Scientist: The target is a hydrogenase maturation protease from the Parcubacteria group.

Target sequence: MDVWIFGNPDLPEDALPLRLFNKLKKAFPHITFLFQDPLDEWDLPEKIIMIDTVKGIDAVSEFTSLEQFQAAPHVTMHDFDLGAQLAFLQKLGKLPKFVLIGVPDTLSEDRALEQVSAMLRRYVP

Starting binder: SSIIESSRKLFDQFIRFIRENPDKPVNTLEKIFRDLIAILRPGVETPEELRKFFEQIQEVRRVLRKQRREQGLQ

Computed backbone of the complex, before any changes:
Amino acid sequence: MDVWIFGNPDLPEDALPLRLFNKLKKAFPHITFLFQDPLDEWDLPEKIIMIDTVKGIDAVSEFTSLEQFQAAPHVTMHDFDLGAQLAFLQKLGKLPKFVLIGVPDTLSEDRALEQVSAMLRRYVP
Amino acid sequence: SSIIESSRKLFDQFIRFIRENPDKPVNTLEKIFRDLIAILRPGVETPEELRKFFEQIQEVRRVLRKQRREQGLQ
């Protein structure tokens, strides 16, 4: 099972995605975690599990369609590039089924890890 | 990525999609192109970014024109 985590490794002050990535690898040694640039070419599985920051939420939340963001306009993907890539793949008819695990930018690392881990257990029993 | 780096990457992916799908109708490809522009346009804020964005758009238009001629269309 592959889980994709998005972040910008060129921003050393923004280390939370990398710290979360490293801790998740230790907690779930049977899962392959990929730290990925959203605009790189993907090997697209039939289903993608993704972790990224989402603005406008108070707790780690699940998103399974782009339309969920239109229904809640105060809730936005933090990463423009991921949002653009997903929308483009949808227009091409190449967007697979996905689960985006949205992480609030307001959570501490420990709370983010706890809530993301709980969410992952729902998909990786 | 800056918006111009992002648009460069997505337009390159679209150019590759065009070339990998020689039988896809050009009118469908032009619709997808307009949709891709609409996805990227909100991120283009400065006059310099707009100029570079337009240059990238013109490149894709040249690719689509060539594809139309290769499909025997006008």
């Amino acid at each position: 099972m592959d889980v994709w985590i998005f972040g910008n490794p060129d921003l050393p002050e923004d280390a939370l995605p990398l710290r979360l990535f490293n801790k998740l690898k230790k907690a779930f040694p049977h899962i392959t975690f990929l730290f990925q640039d959203p605009l790189d070419e993907w090997d697209l599985p039939e289903k993608i599990i993704m972790i990224d920051t989402v603005k406008g939420i108070d707790a780690v939340s699940e998103f399974t369609s782009l339309e969920q963001f239109q229904a809640a306009p105060h809730v936005t993907m933090h990463d423009f590039d991921l949002g653009a890539q997903l929308a483009f793949l949808q227009k091409l008819g190449k967007l697979p089924k996905f689960v985006l695990i949205g992480v609030p930018d307001t959570l501490s690392e420990d709370r983010a890890l706890e809530q993301v881990s709980a969410m992952l257990r729902r998909y990786v029993p | 990525s800056s918006i111009i780096e992002s648009s460069r990457k997505l337009f390159d992916q679209f150019i590759r999609f065009i070339r990998e799908n020689p039988d896809k109708p050009v009118n469908t490809l032009e619709k997808i192109f307009r949709d891709l522009i609409a996805i990227l346009r909100p991120g283009v804020e400065t006059p310099e970014e707009l100029r570079k964005f337009f240059e990238q758009i013109q490149e894709v238009r040249r690719v689509l024109r060539k594809q139309r001629r290769e499909q025997g269309l006008q």

Colleague: All structures and binding changes here are computed by a model, not measured.

Scientist: What happens with methionine in place of the binder's Leu10 and arginine in place of Phe14? Both old residues touch target Phe88, and Leu10 also meets target Leu39 and Ala84.

Colleague: The design is predicted to bind worse. The binder docks differently, and neither new residue keeps a steady contact. Disturbing this hydrophobic cluster may be responsible.

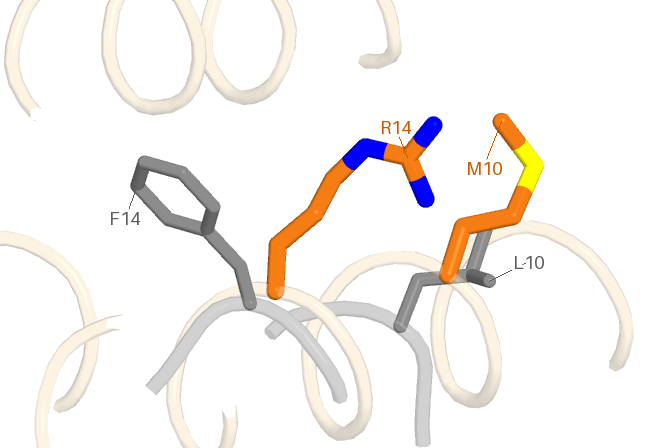
Methionine 10 and arginine 14, with the old binder overlaid on the new pose; close-ups show old side chains gray, new ones orange and target residues, when near enough, blue. Dashes in these pictures mark polar contacts in a single prediction; the description keeps to bonds found in a majority of the models.

Scientist: Asparagine in place of both Arg19 and Phe54, binder residues without steady target contact?

Colleague: This is predicted to bind better and becomes the incumbent. Neither asparagine engages the target, and binder Lys9 loses its salt bridge to target Asp37, so contacts don't explain the gain.

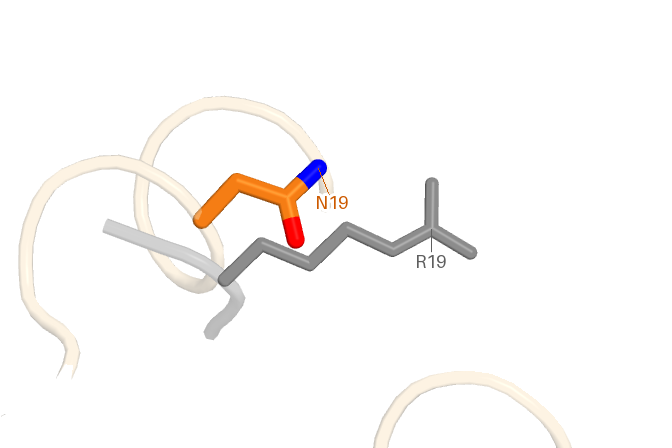
Asparagine in place of Arg19, with no target residue nearby.

Scientist: Binder Asp35 lies against target Lys91 and forms a salt bridge with it. What about asparagine there?

Colleague: Predicted binding is far worse, and the model cannot place the binder reliably. Asparagine is similar in size but neutral, which suggests the charge matters.

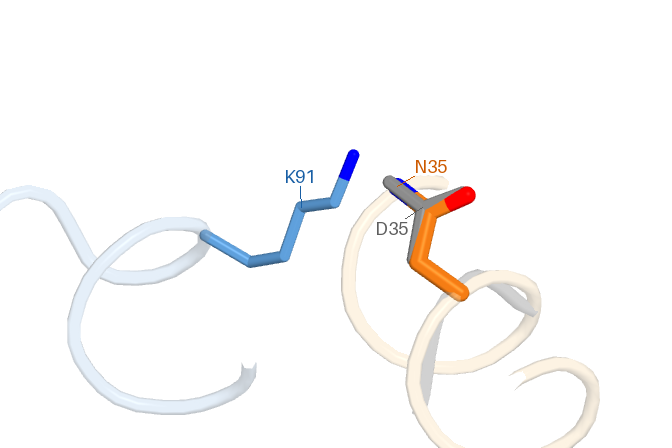
Asparagine in place of Asp35, overlaid on the incumbent's pose beside target Lys91.

Scientist: And tyrosine in place of binder Ile32, which touches target Leu92?

Colleague: It is predicted to bind much worse. Tyrosine still meets Leu92, but despite new contacts elsewhere, binder Leu10 loses target Phe88 and binder Phe17 loses target Lys94. The larger ring may displace the neighbouring helix.

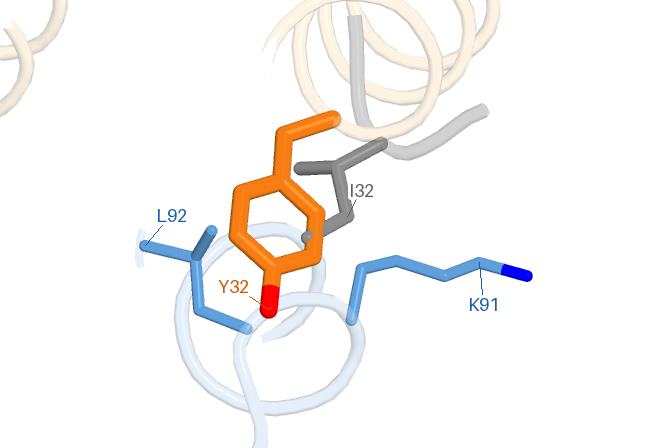
Tyrosine in place of Ile32, near target Lys91 and Leu92.

Scientist: Suppose the binder has proline in place of Leu10, from the hydrophobic cluster, and tyrosine in place of Asp35, the partner of target Lys91.

Colleague: That design is predicted to bind far worse, with no dependable docking. Proline disrupts helices and tyrosine removes the charge, so either could be responsible.

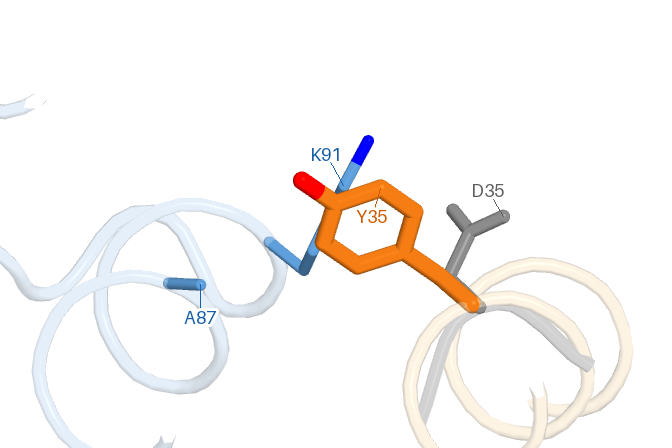
Tyrosine in place of Asp35, overlaid on the incumbent's pose near target Ala87 and Lys91.

Scientist: Tryptophan in place of binder Phe17, with phenylalanine in place of Ile32? Both old residues touch target Leu92, and Phe17 also reaches target Lys94.

Colleague: Much worse binding is predicted. Both rings meet Leu92, but the Lys94 contact goes, as do binder Leu10's contact with target Phe88 and binder Asp35's salt bridge. A few contacts form elsewhere, yet this corner may have little room for bulk.

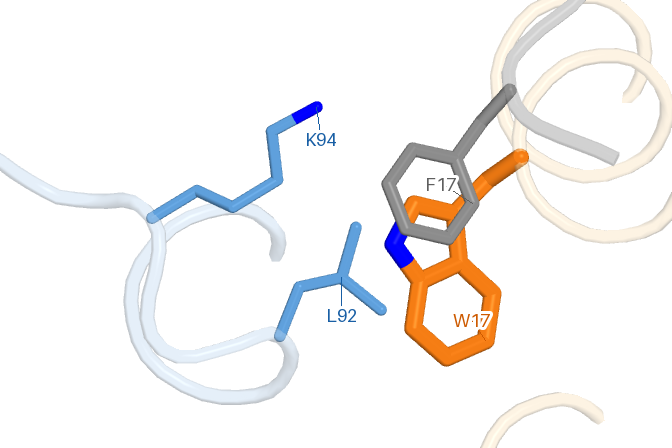
Tryptophan in place of Phe17, near target Leu92 and Lys94.

Scientist: What about lysine in place of Glu45, in a binder loop with no steady target contact?

Colleague: The design is predicted to bind better and takes over as incumbent. Lysine makes no steady contact either. Reversing the charge might suit the acidic target site from a distance, but that is conjecture.

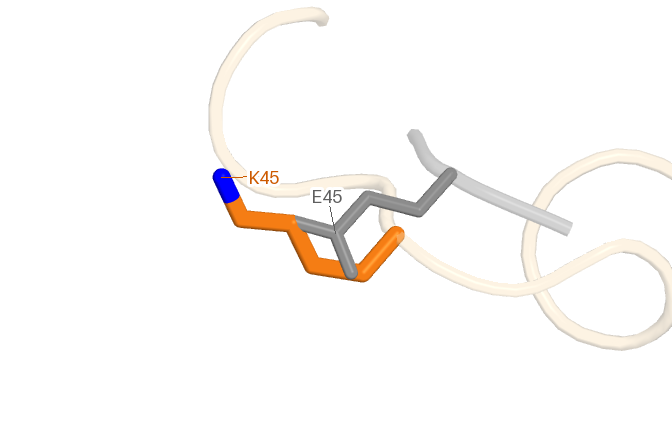
Lysine in place of Glu45, with no target residue nearby.

Scientist: Glutamine in place of the binder's clustered Leu10, plus tyrosine in place of Arg16, which forms a salt bridge with target Glu41?

Colleague: The pair is predicted to bind far worse, leaving the binder's position uncertain. A polar group in a hydrophobic patch and a lost charge pair could both contribute.

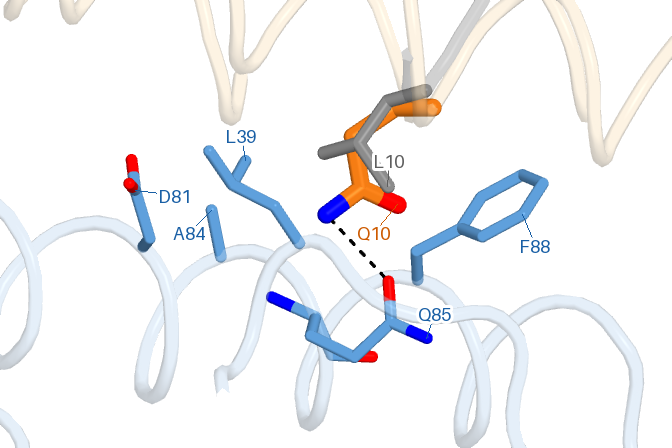
Glutamine in place of Leu10, among target Leu39, Ala84 and Phe88.

Scientist: How about phenylalanine in place of Leu10, between target Leu39, Ala84 and Phe88, and glutamate in place of binder Gln58, which has no steady contact?

Colleague: It is predicted to bind worse. Phenylalanine keeps all three partners and adds target Gln85, while glutamate stays off the interface. The ring may fit less well, or the added negative charge may be unfavorable.

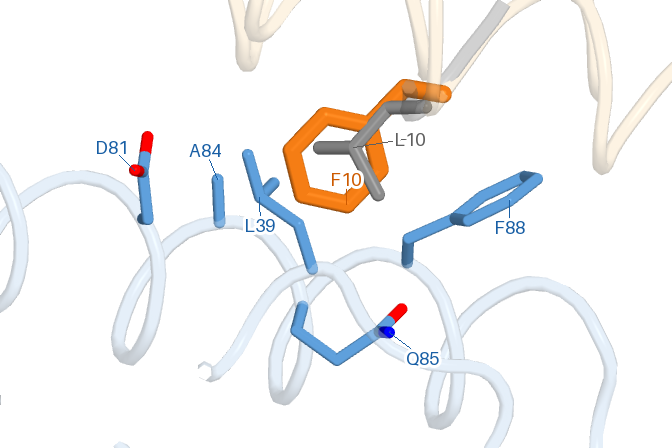
Phenylalanine in place of Leu10, near target Leu39, Ala84, Gln85 and Phe88.

Scientist: Alanine in place of binder Ser7 and arginine in place of Lys9? Ser7 has no steady contact; in the incumbent, Lys9 touches target Leu39 and pairs with target Asp37.

Colleague: Predicted binding is better, making this the incumbent. Arginine keeps both contacts and adds a salt bridge to target Asp40. Its broad charged tip plausibly suits two aspartates, though alanine, still off the interface, could help by stabilizing the helix.

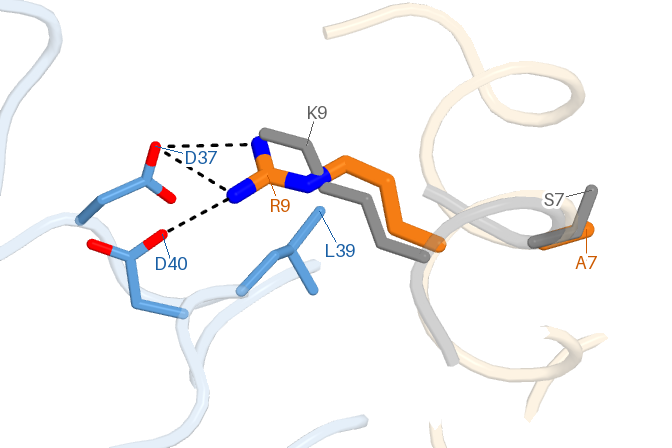
Arginine in place of Lys9 and alanine in place of Ser7, with target Asp37, Leu39 and Asp40.

Scientist: What of lysine in place of that doubly bridging Arg9, with tyrosine in place of binder Leu36, which touches target Phe88?

Colleague: The design is predicted to bind far worse and has no clear placement. Earlier designs docked with Lys9, so crowding by tyrosine is the likelier cause, though it isn't isolated.

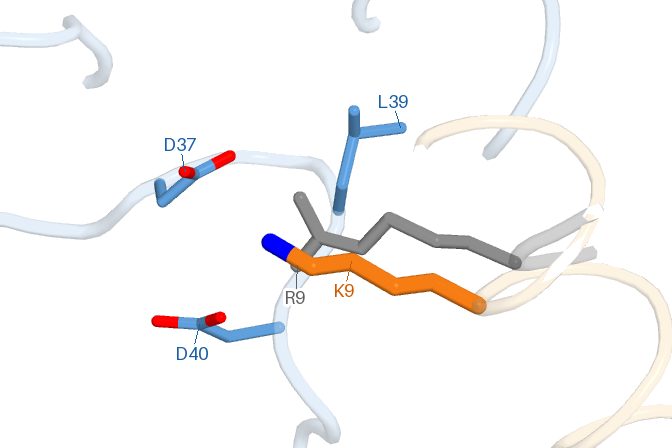
Lysine in place of Arg9, near target Asp37, Leu39 and Asp40.

Scientist: And proline in place of Leu36, that same partner of target Phe88?

Colleague: Far worse binding is predicted, with no trustworthy arrangement. Proline probably distorts the binder's second helix while removing leucine's hydrophobic reach.

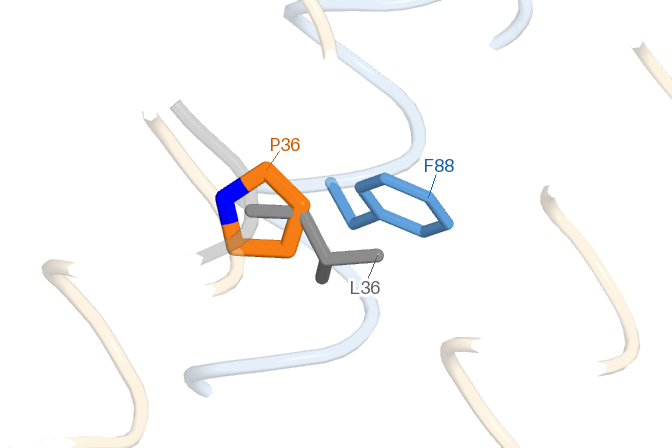
Proline in place of Leu36, beside target Phe88.

Scientist: Isoleucine in place of binder Asp35 and phenylalanine in place of Ile39? The former pairs with target Lys91; the latter rests on target Ala84 and Ala87.

Colleague: This is predicted to bind much worse, and docking is unresolved. The charge is gone, and a ring may be too large against those alanines.

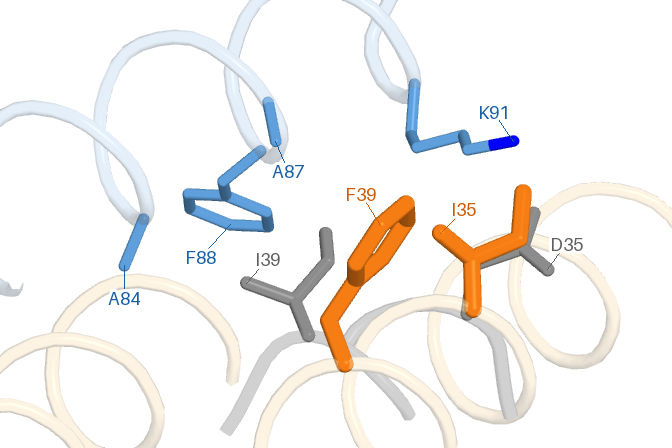
Isoleucine 35 and phenylalanine 39, overlaid on the incumbent's pose near target Ala84, Ala87, Phe88 and Lys91.

Scientist: Leucine in place of binder Arg16, the salt bridge partner of target Glu41?

Colleague: It is predicted to bind worse. Leucine finds no steady contact, and a hydrogen bond from binder Gln13 to target Gln85 apparently cannot make up for the lost charge pair.

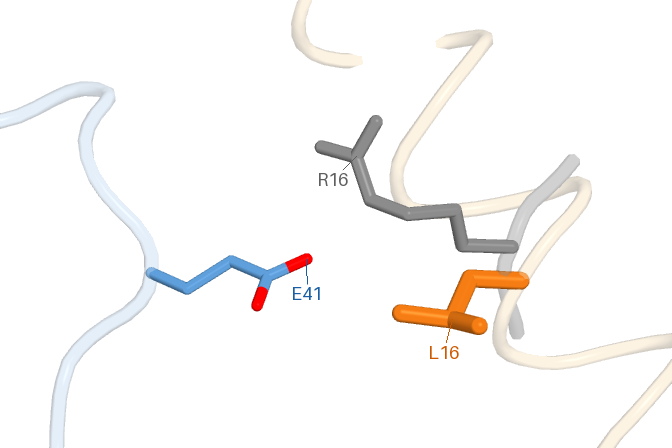
Leucine in place of Arg16, near target Glu41.

Scientist: Binder Leu40 only grazes target Phe80. What does tyrosine do there?

Colleague: The design is predicted to bind far worse. Tyrosine settles against Phe80, and binder Gln13 and Ile39 gain contacts, but binder Leu10 loses target Leu39, and both Leu10 and Ile39 lose target Ala84. The ring seems to lever the central packing apart.

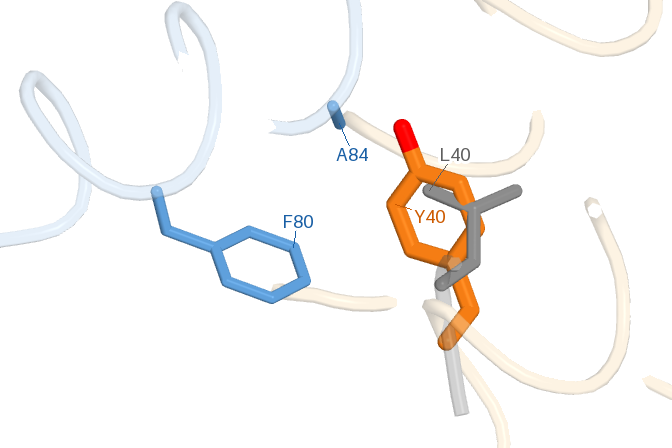
Tyrosine in place of Leu40, near target Phe80 and Ala84.

Scientist: Lysine in place of binder Arg9 and serine in place of Leu10? Both old residues touch target Leu39; Arg9 also bridges the aspartates, and Leu10 meets target Ala84 and Phe88.

Colleague: Predicted binding is much worse, without a settled position. Since Lys9 was tolerated before, the small, polar serine is the stronger suspect.

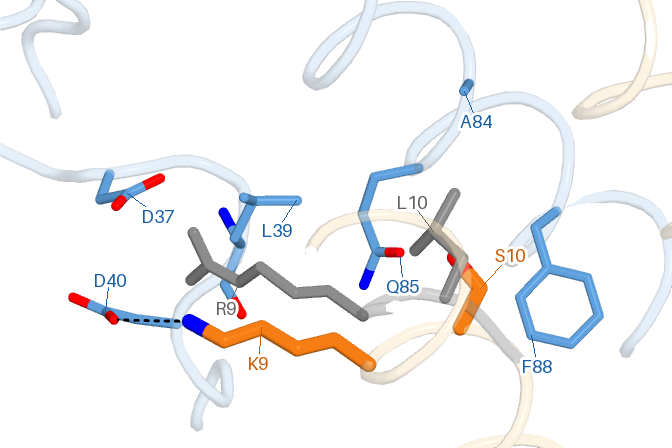
Lysine 9 and serine 10, near target Asp37, Leu39, Asp40, Ala84 and Phe88.

Scientist: Leucine in place of binder Gly43, which just brushes target Phe80?

Colleague: That is predicted to bind far worse. Leucine contacts Phe80, while binder Leu10 trades target Ala84 for Gln85, and binder Gln13 picks up target Gln85 and Phe88. As at position 40, added bulk appears to shift the binder.

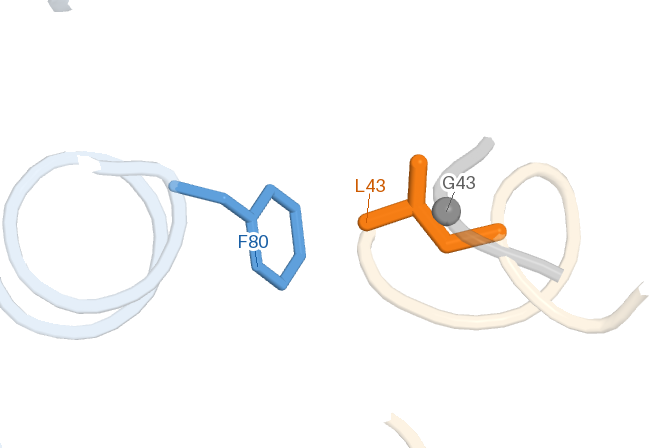
Leucine in place of Gly43, beside target Phe80.

Scientist: Tyrosine in place of binder Gln13 and glutamate in place of Asp35? Gln13 hydrogen-bonds to target Leu39's backbone and touches target Glu41; Asp35 pairs with target Lys91.

Colleague: The design is predicted to bind far worse. Glutamate keeps the salt bridge, and tyrosine reaches target Leu39, Trp42, Phe88, Leu89, Leu92 and Lys94. However, the backbone hydrogen bond disappears, along with binder Arg16's salt bridge and binder Leu10's contact with target Ala84. Either edit might push the binder out of register.

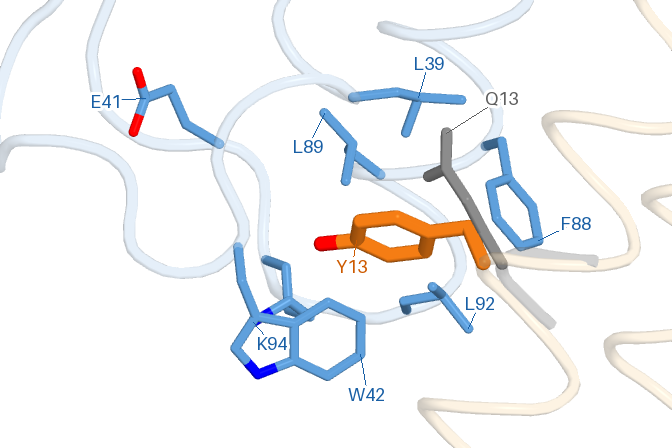
Tyrosine in place of Gln13, among target Leu39, Glu41, Trp42, Phe88 and Leu92.

Scientist: Which design is best overall?

Colleague: The incumbent carrying Ala7, Arg9, Asn19, Lys45 and Asn54. It has a confidently modelled interface and is predicted to bind far better than the start.

Its sequence: SSIIESARRLFDQFIRFINENPDKPVNTLEKIFRDLIAILRPGVKTPEELRKFNEQIQEVRRVLRKQRREQGLQ

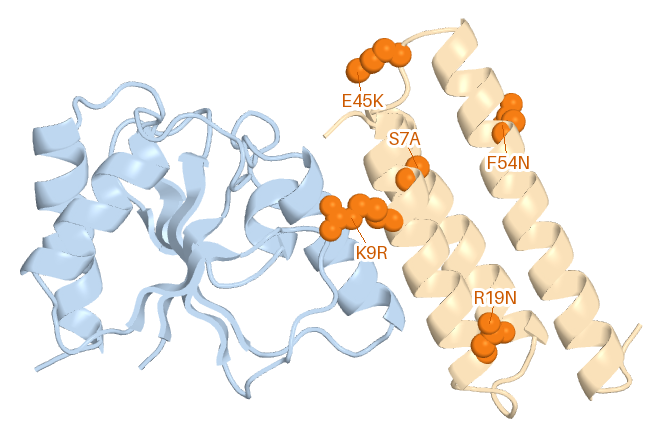
The final complex, with the target pale blue, the binder pale orange and changed side chains as orange spheres.

Scientist: What does this target want from a binder?

Colleague: The predictions favor a close hydrophobic fit. Binder Leu10, Phe14 and Leu36 surround target Phe88, binder Phe17 and Ile32 cover target Leu92, and binder Ile39 lies on target Ala84 and Ala87. At one end, binder Ile3 meets target Phe80, and binder Ser1 and Ser6 hydrogen-bond to target Asp81.

Around that core, they favor matched polar groups: binder Arg9 for target Asp37 and Asp40, Arg16 for target Glu41, Asp35 for target Lys91, and Gln13 for target Leu39's backbone.

They disfavor removing the charge at binder position 16 or 35, proline in the contact helices, and extra bulk at 32, 40 or 43. Every design replacing Leu10 also fares worse, though always alongside another edit. Added contacts often come at the expense of existing ones, while every predicted gain leaves the hydrophobic core unedited.